# Fitting a minibinder to the helices of Smc

The surface this binder covers is a long strip formed by helices from the two ends of the target chain. Leucines and isoleucines run down its middle, with arginines, lysines and histidines along the edges. The target is the chromosome partition protein Smc from Methylothermaceae, possibly just one domain of it.

Target sequence: MVATAESTLDKIQEHLRPLEKALDEVNDSLVQLEKKLDEVRAYLTKIELESLDLARRIREEKHEINALRHKIKKHDHLLREIDPKTAPREYQRILEERDEMAVKLEEHLRELERLREQYDELIERENALLGEEVELEQEYDHLKARYDKLLKQISRLARTLEQRVRDIRAKYY

The starting design is a 65-residue minibinder that lays two helices along this strip.

Starting sequence: MPTIAEDLQALLDDLDEKFEEIMEEIDEDEDDDDDDDDAEEARRILTDLYNDASRDINRAIAEAQ

This is the structural model for those sequences.
Amino acid sequence: MVATAESTLDKIQEHLRPLEKALDEVNDSLVQLEKKLDEVRAYLTKIELESLDLARRIREEKHEINALRHKIKKHDHLLREIDPKTAPREYQRILEERDEMAVKLEEHLRELERLREQYDELIERENALLGEEVELEQEYDHLKARYDKLLKQISRLARTLEQRVRDIRAKYY
Amino acid sequence: MPTIAEDLQALLDDLDEKFEEIMEEIDEDEDDDDDDDDAEEARRILTDLYNDASRDINRAIAEAQ
């Protein structure tokens, strides 16, 4: 009769082991979500740095474009004032300089367009990652609340069993 | 001085009381949660433990008498 009760106490304590495994599995899921969040946040930081670099390069291209347009306008004015028959070398020199600046202006305009397209693509990726971050944060908070509640409930029941089993063992064994 | 059967019955009584307290708390929290699947999982896990432990304790009480 007493030996039978001791065997039953052993069986009761064995029921607690699967609960530890279930809690470990939920905790592993929390760890995986934390890793995913860290990866998304690291990539967002990288995008922020690339965005600042693109914004600087866009500003530099706009500055160069404005400077070239101003210089071309001055050269166009000079070409209207110089008679090609009386100053042919000066006229040709200004024309060649103007044409060189026009080629450079076209190159800078194409680069500005390319940089703006890259910037727009980067912002689209940033918005998608921000959405993913929010979803992962919500999933993590939900799973964490679930883990904390389940752990508390399991511990209350398990503590009652363990305490009484320990007391009975001490009294009879 | 209680017998081992009486101490096992006290264990069962404590287990019953604690289980009902926890089930009532889960029912109250269900109205506040967006995910009923979490409450159902908690009920399943705790009910399995309670049923298994209660069954073994009742067997031991019967054999001690």
């Amino acid at each position: 009769m007493v030996a039978t009760a001791e065997s039953t106490l052993d069986k009761i304590q064995e029921h607690l082991r699967p609960l530890e495994k279930a809690l470990d599995e939920v905790n592993d899921s929390l760890v995986q979500l934390e890793k995913k969040l860290d990866e998304v946040r690291a990539y967002l930081t990288k995008i922020e740095l690339e965005s600042l670099d693109l914004a600087r390069r866009i500003r530099e291209e706009k500055h160069e474009i404005n400077a070239l347009r101003h210089k071309i306008k001055k050269h166009d004015h000079l070409l209207r004032e110089i008679d090609p028959k009386t100053a042919p070398r000066e006229y040709q020199r200004i024309l060649e300089e103007r044409d060189e600046m026009a080629v450079k202006l076209e190159e800078h305009l194409r680069e500005l367009e390319r940089l703006r397209e890259q910037y727009d693509e980067l912002i689209e990726r940033e918005n998608a990652l921000l959405g993913e971050e929010v979803e992962l944060e919500q999933e993590y908070d939900h799973l964490k609340a679930r883990y904390d509640k389940l752990l508390k409930q399991i511990s209350r029941l398990a503590r009652t069993l363990e305490q009484r089993v320990r007391d009975i063992r001490a009294k009879y064994y | 001085m209680p017998t081992i059967a009486e101490d096992l019955q006290a264990l069962l009584d404590d287990l019953d009381e604690k289980f009902e307290e926890i089930m009532e708390e889960i029912d109250e929290d269900e109205d506040d949660d967006d995910d009923d699947d979490d409450a159902e999982e908690a009920r399943r896990i705790l009910t399995d433990l309670y049923n298994d432990a209660s069954r073994d304790i009742n067997r031991a009480i019967a054999e001690a008498q």

Each trial makes a pair of swaps in the current lead, the best binder design so far. All structures and binding changes described here are computational predictions, not laboratory observations.

## Trial 1: L11F and E63R

Problem: What happens when L11F enlarges a side chain in the binder's first helix and E63R reverses a charge in its second?

Solution: The pair is predicted to be tolerated, with no clear gain, so the starting design remains the current lead. Phenylalanine keeps leucine's contacts with target L161, R164 and I168 and also reaches I12 and V165. Position 63 rests against target T4 with either charge. Losses elsewhere, including binder I45 leaving target L150, may offset the added packing.

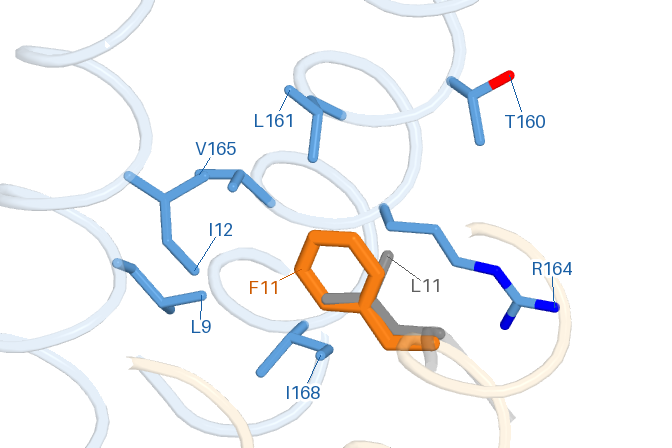
L11F, with the old side chain gray, the new one orange, and target residues including I12, L161 and V165 blue. Only one of the repeated predictions is pictured each time, with dashes for its possible hydrogen bonds; the description keeps to bonds found in a majority of the models.

## Trial 2: E25R and A64L

Problem: How does the binder respond to E25R in helix 1 and A64L at the end of helix 2?

Solution: This variant is expected to be a weaker binder and is dropped. In the current lead, E25 forms a salt bridge with target R156, while A64 only grazes target M1. The variant cannot be placed reliably on the target, so repulsion between the two arginines is only a plausible explanation.

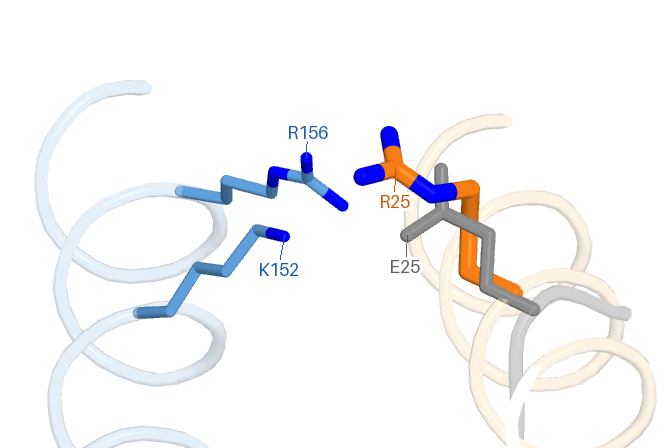
E25R beside target K152 and R156.

## Trial 3: K18R and L49I

Problem: What follows from two conservative swaps, K18R in helix 1 and L49I in helix 2?

Solution: Together they are computed to be unfavorable, and neither is kept. Binder K18 originally touches target L157, and binder L49 nestles among target H15, L16, L19 and L157. Isoleucine branches closer to the backbone and might fit this pocket poorly, but there is no trustworthy structure of the new complex to check.

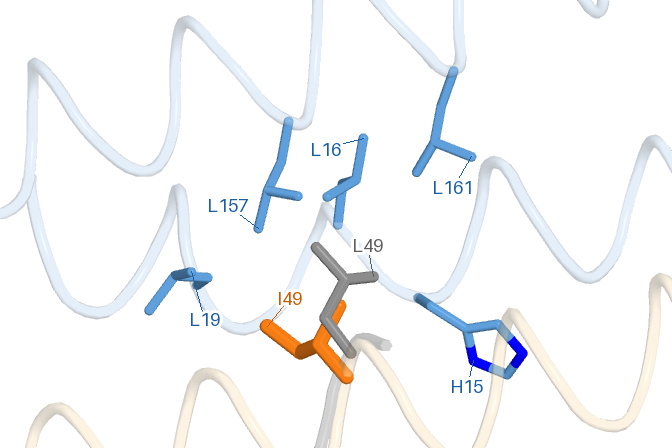
L49I among target H15, L16, L19, L157 and L161.

## Trial 4: I4M and N51D

Problem: What do I4M, at the start of helix 1, and N51D, in helix 2, do together?

Solution: The combination is predicted to be advantageous and becomes the current lead. Methionine retains contact with target A5 and Y172, including a backbone hydrogen bond to Y172, and trades I168 for Y173. Its flexible chain may suit these terminal tyrosines. Binder position 51 has no lasting target contact before or after, though a negative charge could complement this basic surface. Either swap could be responsible.

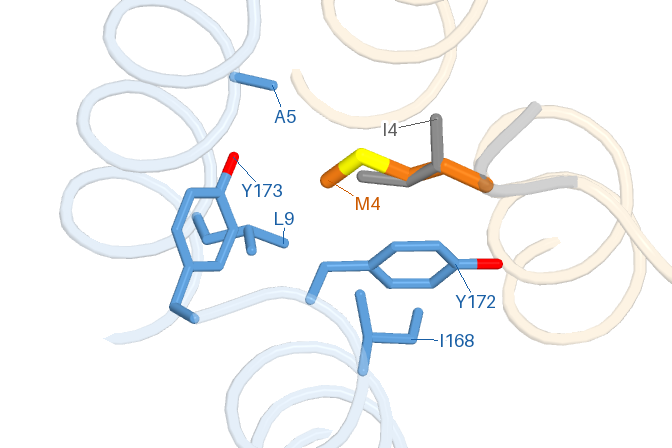
I4M near target A5, I168, Y172 and Y173.

## Trial 5: D14A and I22V

Problem: What comes of shortening two side chains in helix 1 with D14A and I22V?

Solution: The result is expected to be a weaker binder, so the current lead stands. Alanine at 14 still touches target R164 but cannot form aspartate's salt bridge. Valine at 22 keeps target Q153 while losing R156 and L157. Both the missing charge pair and the thinner packing could contribute.

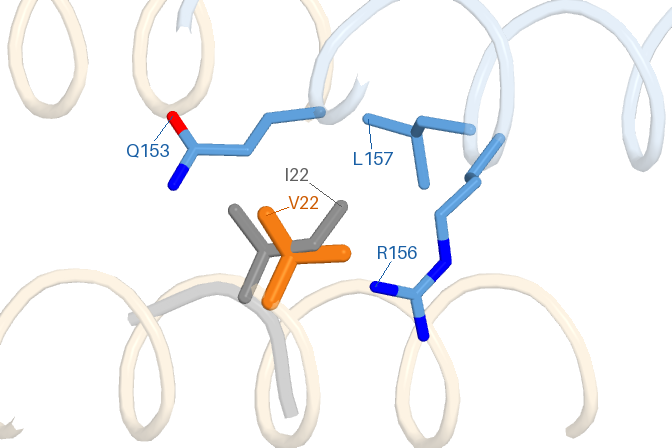
I22V facing target Q153, R156 and L157.

## Trial 6: M4L and D56I

Problem: How do M4L in helix 1 and D56I in helix 2 affect the design?

Solution: They are predicted to be severely damaging and are discarded. In the current lead, M4 lies against target A5, Y172 and Y173, while D56 touches target I12 and hydrogen bonds to H15. An isoleucine side chain cannot make that bond, and leucine lacks methionine's reach. The variant has no dependable bound arrangement, leaving the cause uncertain.

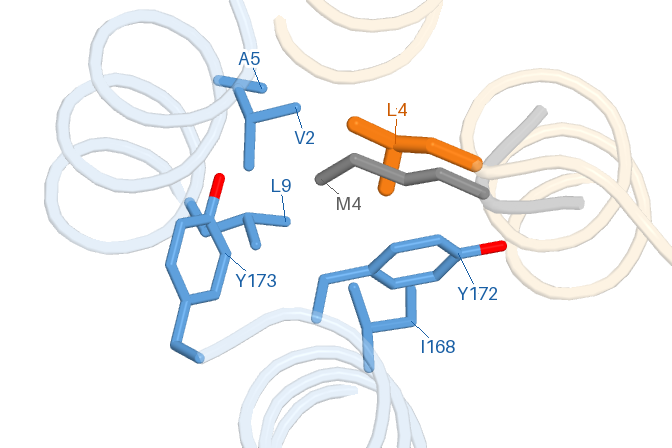
M4L with target A5, L9, Y172 and Y173.

## Trial 7: D52N and E63Q

Problem: What is the effect of turning two acids in helix 2 into amides, through D52N and E63Q?

Solution: This design is expected to be a stronger binder and takes over as the current lead. Asparagine at 52 sits against target H15, as aspartate does. Glutamine at 63 preserves a hydrogen bond to target T8 and shifts from T4 to A5, bonding to its backbone. An amide can donate a hydrogen bond where a carboxylate cannot, which may help, although the two swaps are not tested separately.

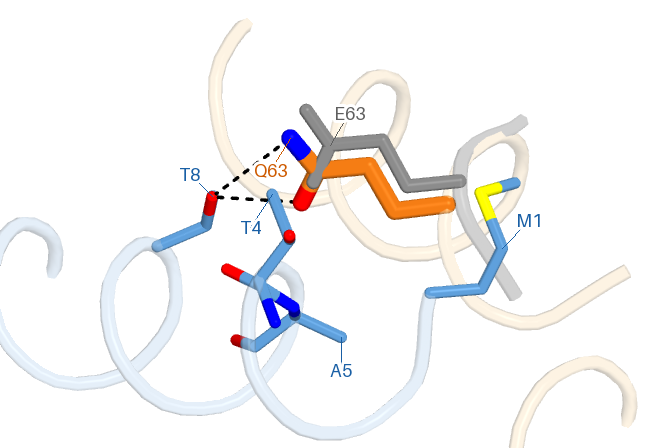
E63Q next to target T4, A5 and T8.

## Trial 8: I22V and D38G

Problem: How does I22V fare alongside D38G in helix 2?

Solution: The pairing is computed to be unfavorable and is set aside. Valine again loses target R156 and L157. Glycine gives up aspartate's salt bridge to target R146 and hydrogen bond to H142, and its flexibility may also loosen the binder's helix.

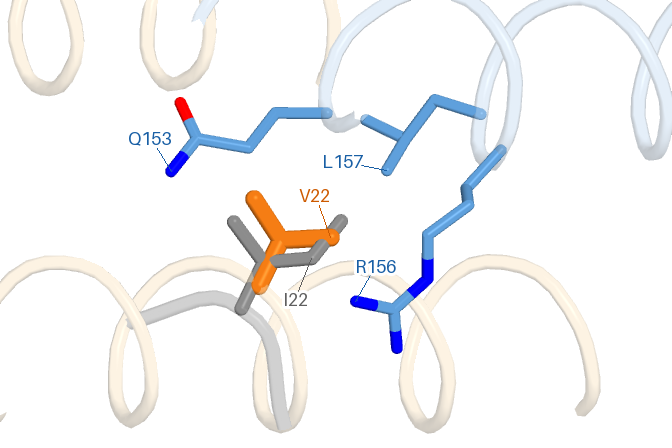
I22V alongside target Q153, R156 and L157.

## Trial 9: L11F and Q63E

Problem: What if L11F is combined with Q63E, which restores the original glutamate?

Solution: The change is computed to be about neutral, and the current lead stays. Phenylalanine leaves target T160, keeps R164 and adds L161, V165 and I168. Glutamate holds the hydrogen bond to target T8 but loses the one to A5. A gain and a loss may cancel, or both may be small.

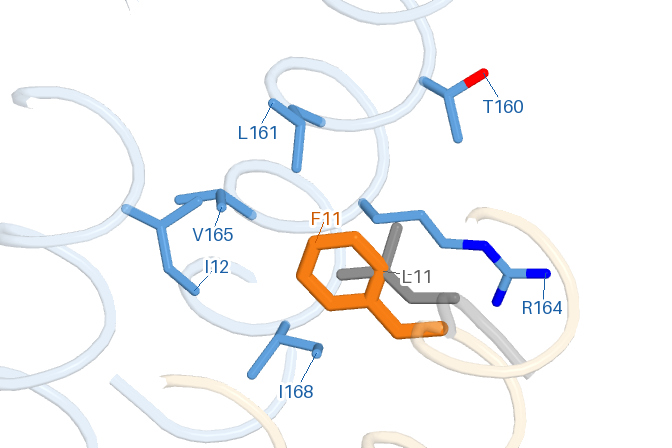
L11F surrounded by target I12, L161, R164, V165 and I168.

## Trial 10: D14Y and E41R

Problem: What happens when D14Y in helix 1 and E41R in helix 2 replace acids that face target arginines?

Solution: These swaps are predicted to be tolerated, but are not carried forward. The salt bridges to target R164 and R146 disappear, and binder R41 now sits near the like-charged R146. Tyrosine at 14 spreads across target L157, T160 and R164, so its broad ring may compensate.

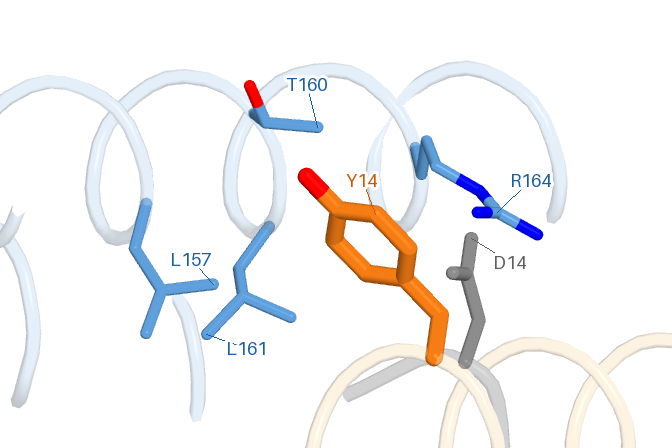
D14Y against target L157, T160 and R164.

## Trial 11: I22V and L46A

Problem: What results from trimming a hydrophobic side chain in each helix with I22V and L46A?

Solution: The variant is expected to be about as strong a binder as the current lead, which stays. Valine keeps target Q153 and L157 but loses R156. Leucine at 46 meets target Q153, I154 and L157, whereas alanine merely brushes the last two. Binder I45 picks up target I154, perhaps filling part of the gap.

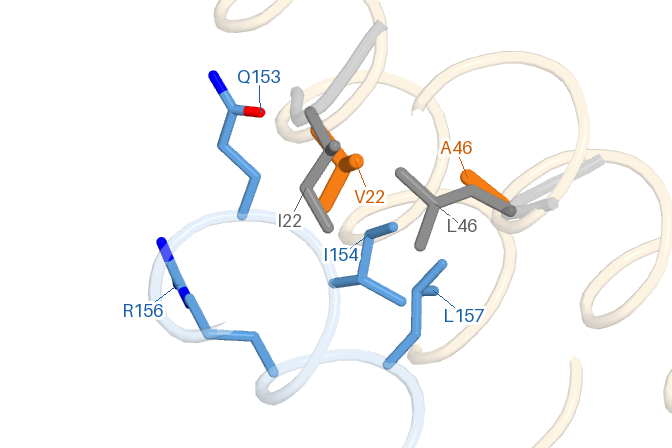
I22V and L46A with target Q153, I154, R156 and L157.

## Trial 12: I22A and L49V

Problem: How does the interface respond to the smaller side chains of I22A and L49V?

Solution: The pair is predicted to be damaging and is not adopted. Alanine at 22 reaches only target Q153. At 49, leucine touches target H15, L16, L19, L157 and L161, but valine retains just L19. The likely cost is poorer coverage of the hydrophobic strip, with both positions withdrawing from target L157.

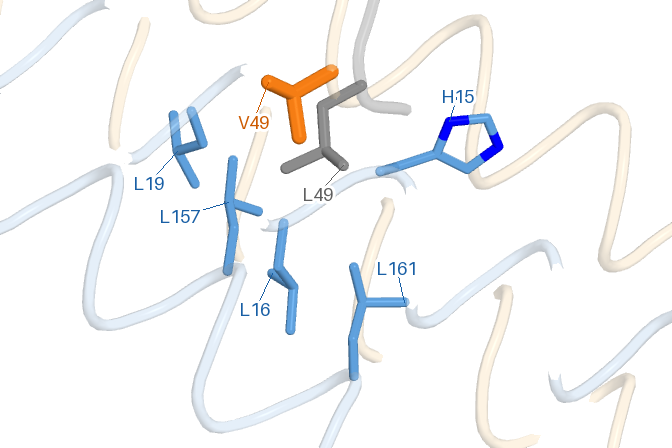
L49V opposite target H15, L16, L19, L157 and L161.

## Trial 13: F19M and D35Y

Problem: What do F19M in helix 1 and D35Y in the connecting loop bring?

Solution: Their effect is computed to be roughly neutral, leaving the current lead in place. Methionine at 19 largely gives up phenylalanine's contact with target L157. Aspartate at 35 only skims target H142, and tyrosine finds no stable partner. Both positions appear peripheral to the interface.

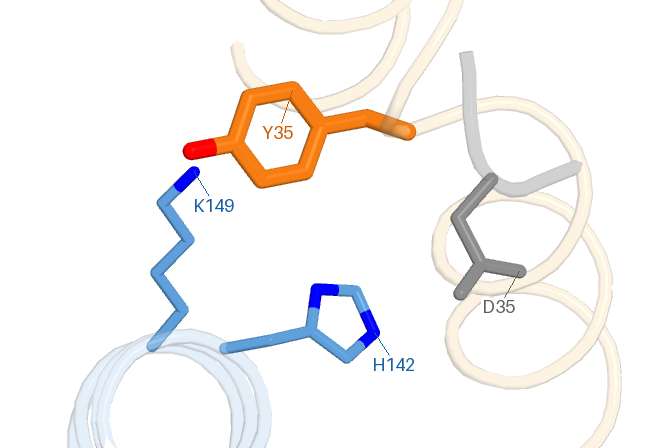
D35Y shown with target H142 and K149.

## Trial 14: L11F and L49F

Problem: What happens when L11F and L49F put an aromatic ring on each helix?

Solution: The combination is computed to be favorable and becomes the current lead. Binder F11 contacts target I12, L161, R164 and V165, where leucine meets T160 and R164. Binder F49 keeps leucine's partners, target H15, L16, L19, L157 and L161. Each ring spans both target helices and may fill the seam between them more fully. Earlier pairs containing L11F give no predicted gain, hinting at a role for F49 or for the rings together, but L49F is never tested alone.

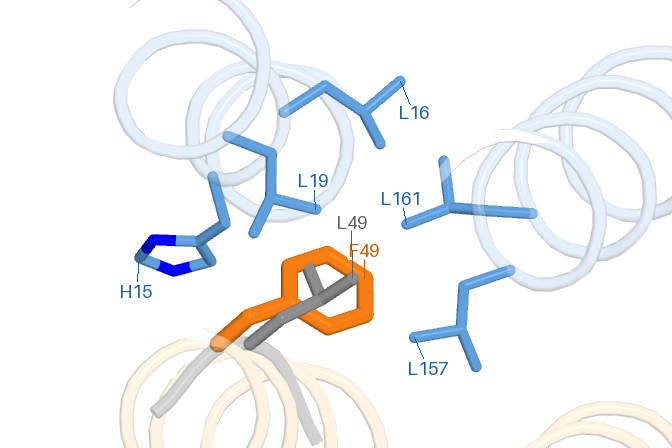
L49F amid target H15, L16, L19, L157 and L161.

## Trial 15: K18A and E25D

Problem: How does shortening two charged side chains in helix 1, with K18A and E25D, play out?

Solution: The swaps are predicted to be tolerated, and the current lead is unchanged. Lysine at 18 hardly engages the target, while alanine settles against target R156. Aspartate at 25 loses the salt bridge to that arginine. Binder E21 gains packing against it, which may cushion the loss.

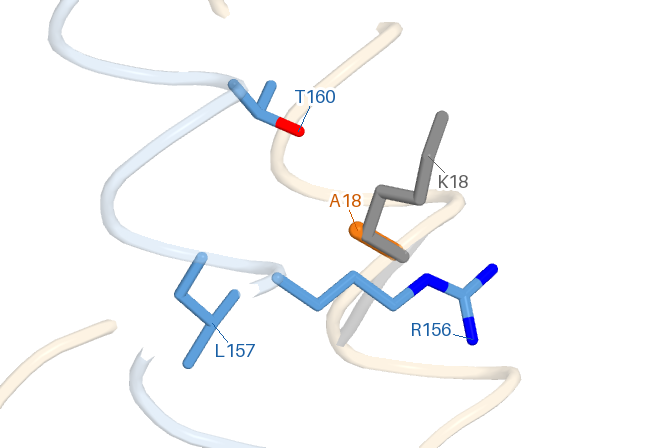
K18A near target R156, L157 and T160.

## Trial 16: K18A and I22V

Problem: What does K18A do when its partner is I22V?

Solution: This design is expected to be neither a stronger nor a weaker binder, so it is not kept. Alanine again meets target R156, and valine holds Q153 and R156 while releasing L157. Binder E25 also loses its salt bridge, further suggesting that this charge pair is dispensable.

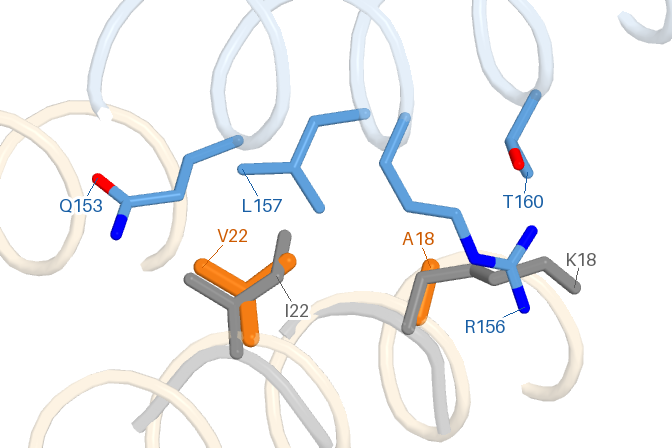
I22V and K18A beside target Q153, R156, L157 and T160.

## Trial 17: I22V and E25D

Problem: What follows when I22V and E25D each remove one carbon?

Solution: The pair is predicted to be tolerated without displacing the current lead. Valine loses target L157 but stays against Q153 and R156. This time aspartate does form the salt bridge to target R156, so the local chemistry is largely preserved.

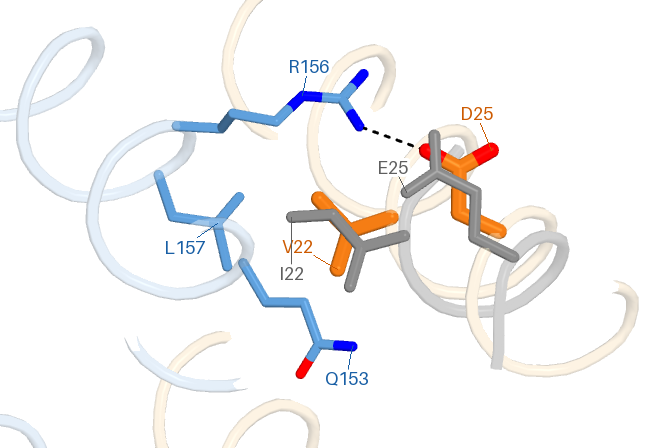
I22V and E25D facing target Q153, R156 and L157.

## Trial 18: I22K and E25V

Problem: What if I22K and E25V exchange the hydrophobic and charged characters of these positions?

Solution: The exchange is computed to be unfavorable and is rejected. Lysine touches target Q153 and hydrogen bonds to the backbone of K152, but abandons R156 and L157. Valine at 25 loses the salt bridge and makes no lasting contact. Reduced packing and a more positive charge beside a basic patch are both plausible causes.

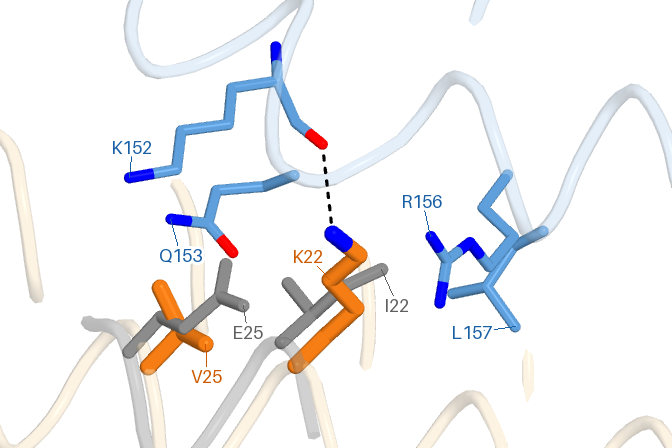
I22K and E25V with target K152, Q153, R156 and L157.

## What this target wants from a binder

The best design comes from trial 14 and carries I4M, L11F, L49F, N51D, D52N and E63Q. It is expected to be a far stronger binder than the starting design, and its interface is modelled with confidence.

Final sequence: MPTMAEDLQAFLDDLDEKFEEIMEEIDEDEDDDDDDDDAEEARRILTDFYDNASRDINRAIAQAQ

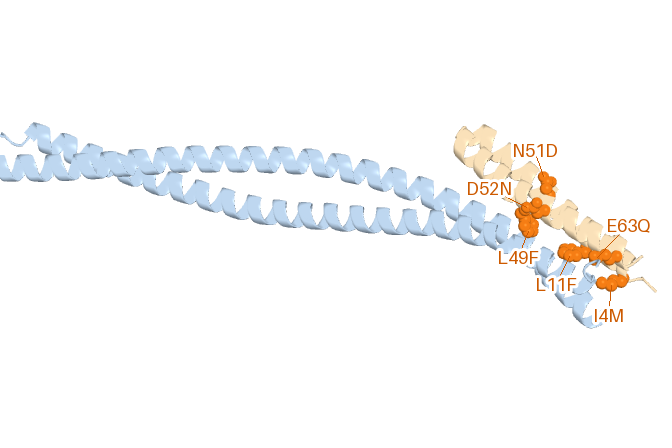
The whole final complex, with the target pale blue, the binder pale orange and side chains that differ from the start as orange spheres.

The predictions favor large hydrophobic side chains at binder positions 11 and 49, best of all phenylalanine at both, bridging the target's helices around L161. Binder position 22 suits isoleucine against target Q153, R156 and L157, with valine tolerated in some combinations.

At one end of the strip, the favored binder has M4 against target Y172 and Y173, and Q63 hydrogen bonding to target T8. Binder N52 and D56 meet target H15, while D51 makes no steady contact. Along the basic edge, binder D14 pairs with target R164, binder D38 with target R146, and binder E21 and E25 with target R156. There is some latitude here: tyrosine at 14 and aspartate at 25 are predicted to be tolerated.

The predictions argue against isoleucine or valine at binder position 49, alanine or lysine at 22, arginine or valine at 25, cutting D14 or D38 down to a tiny residue, and especially M4L combined with D56I. Because every trial pairs two swaps, each warning about a single position remains an inference.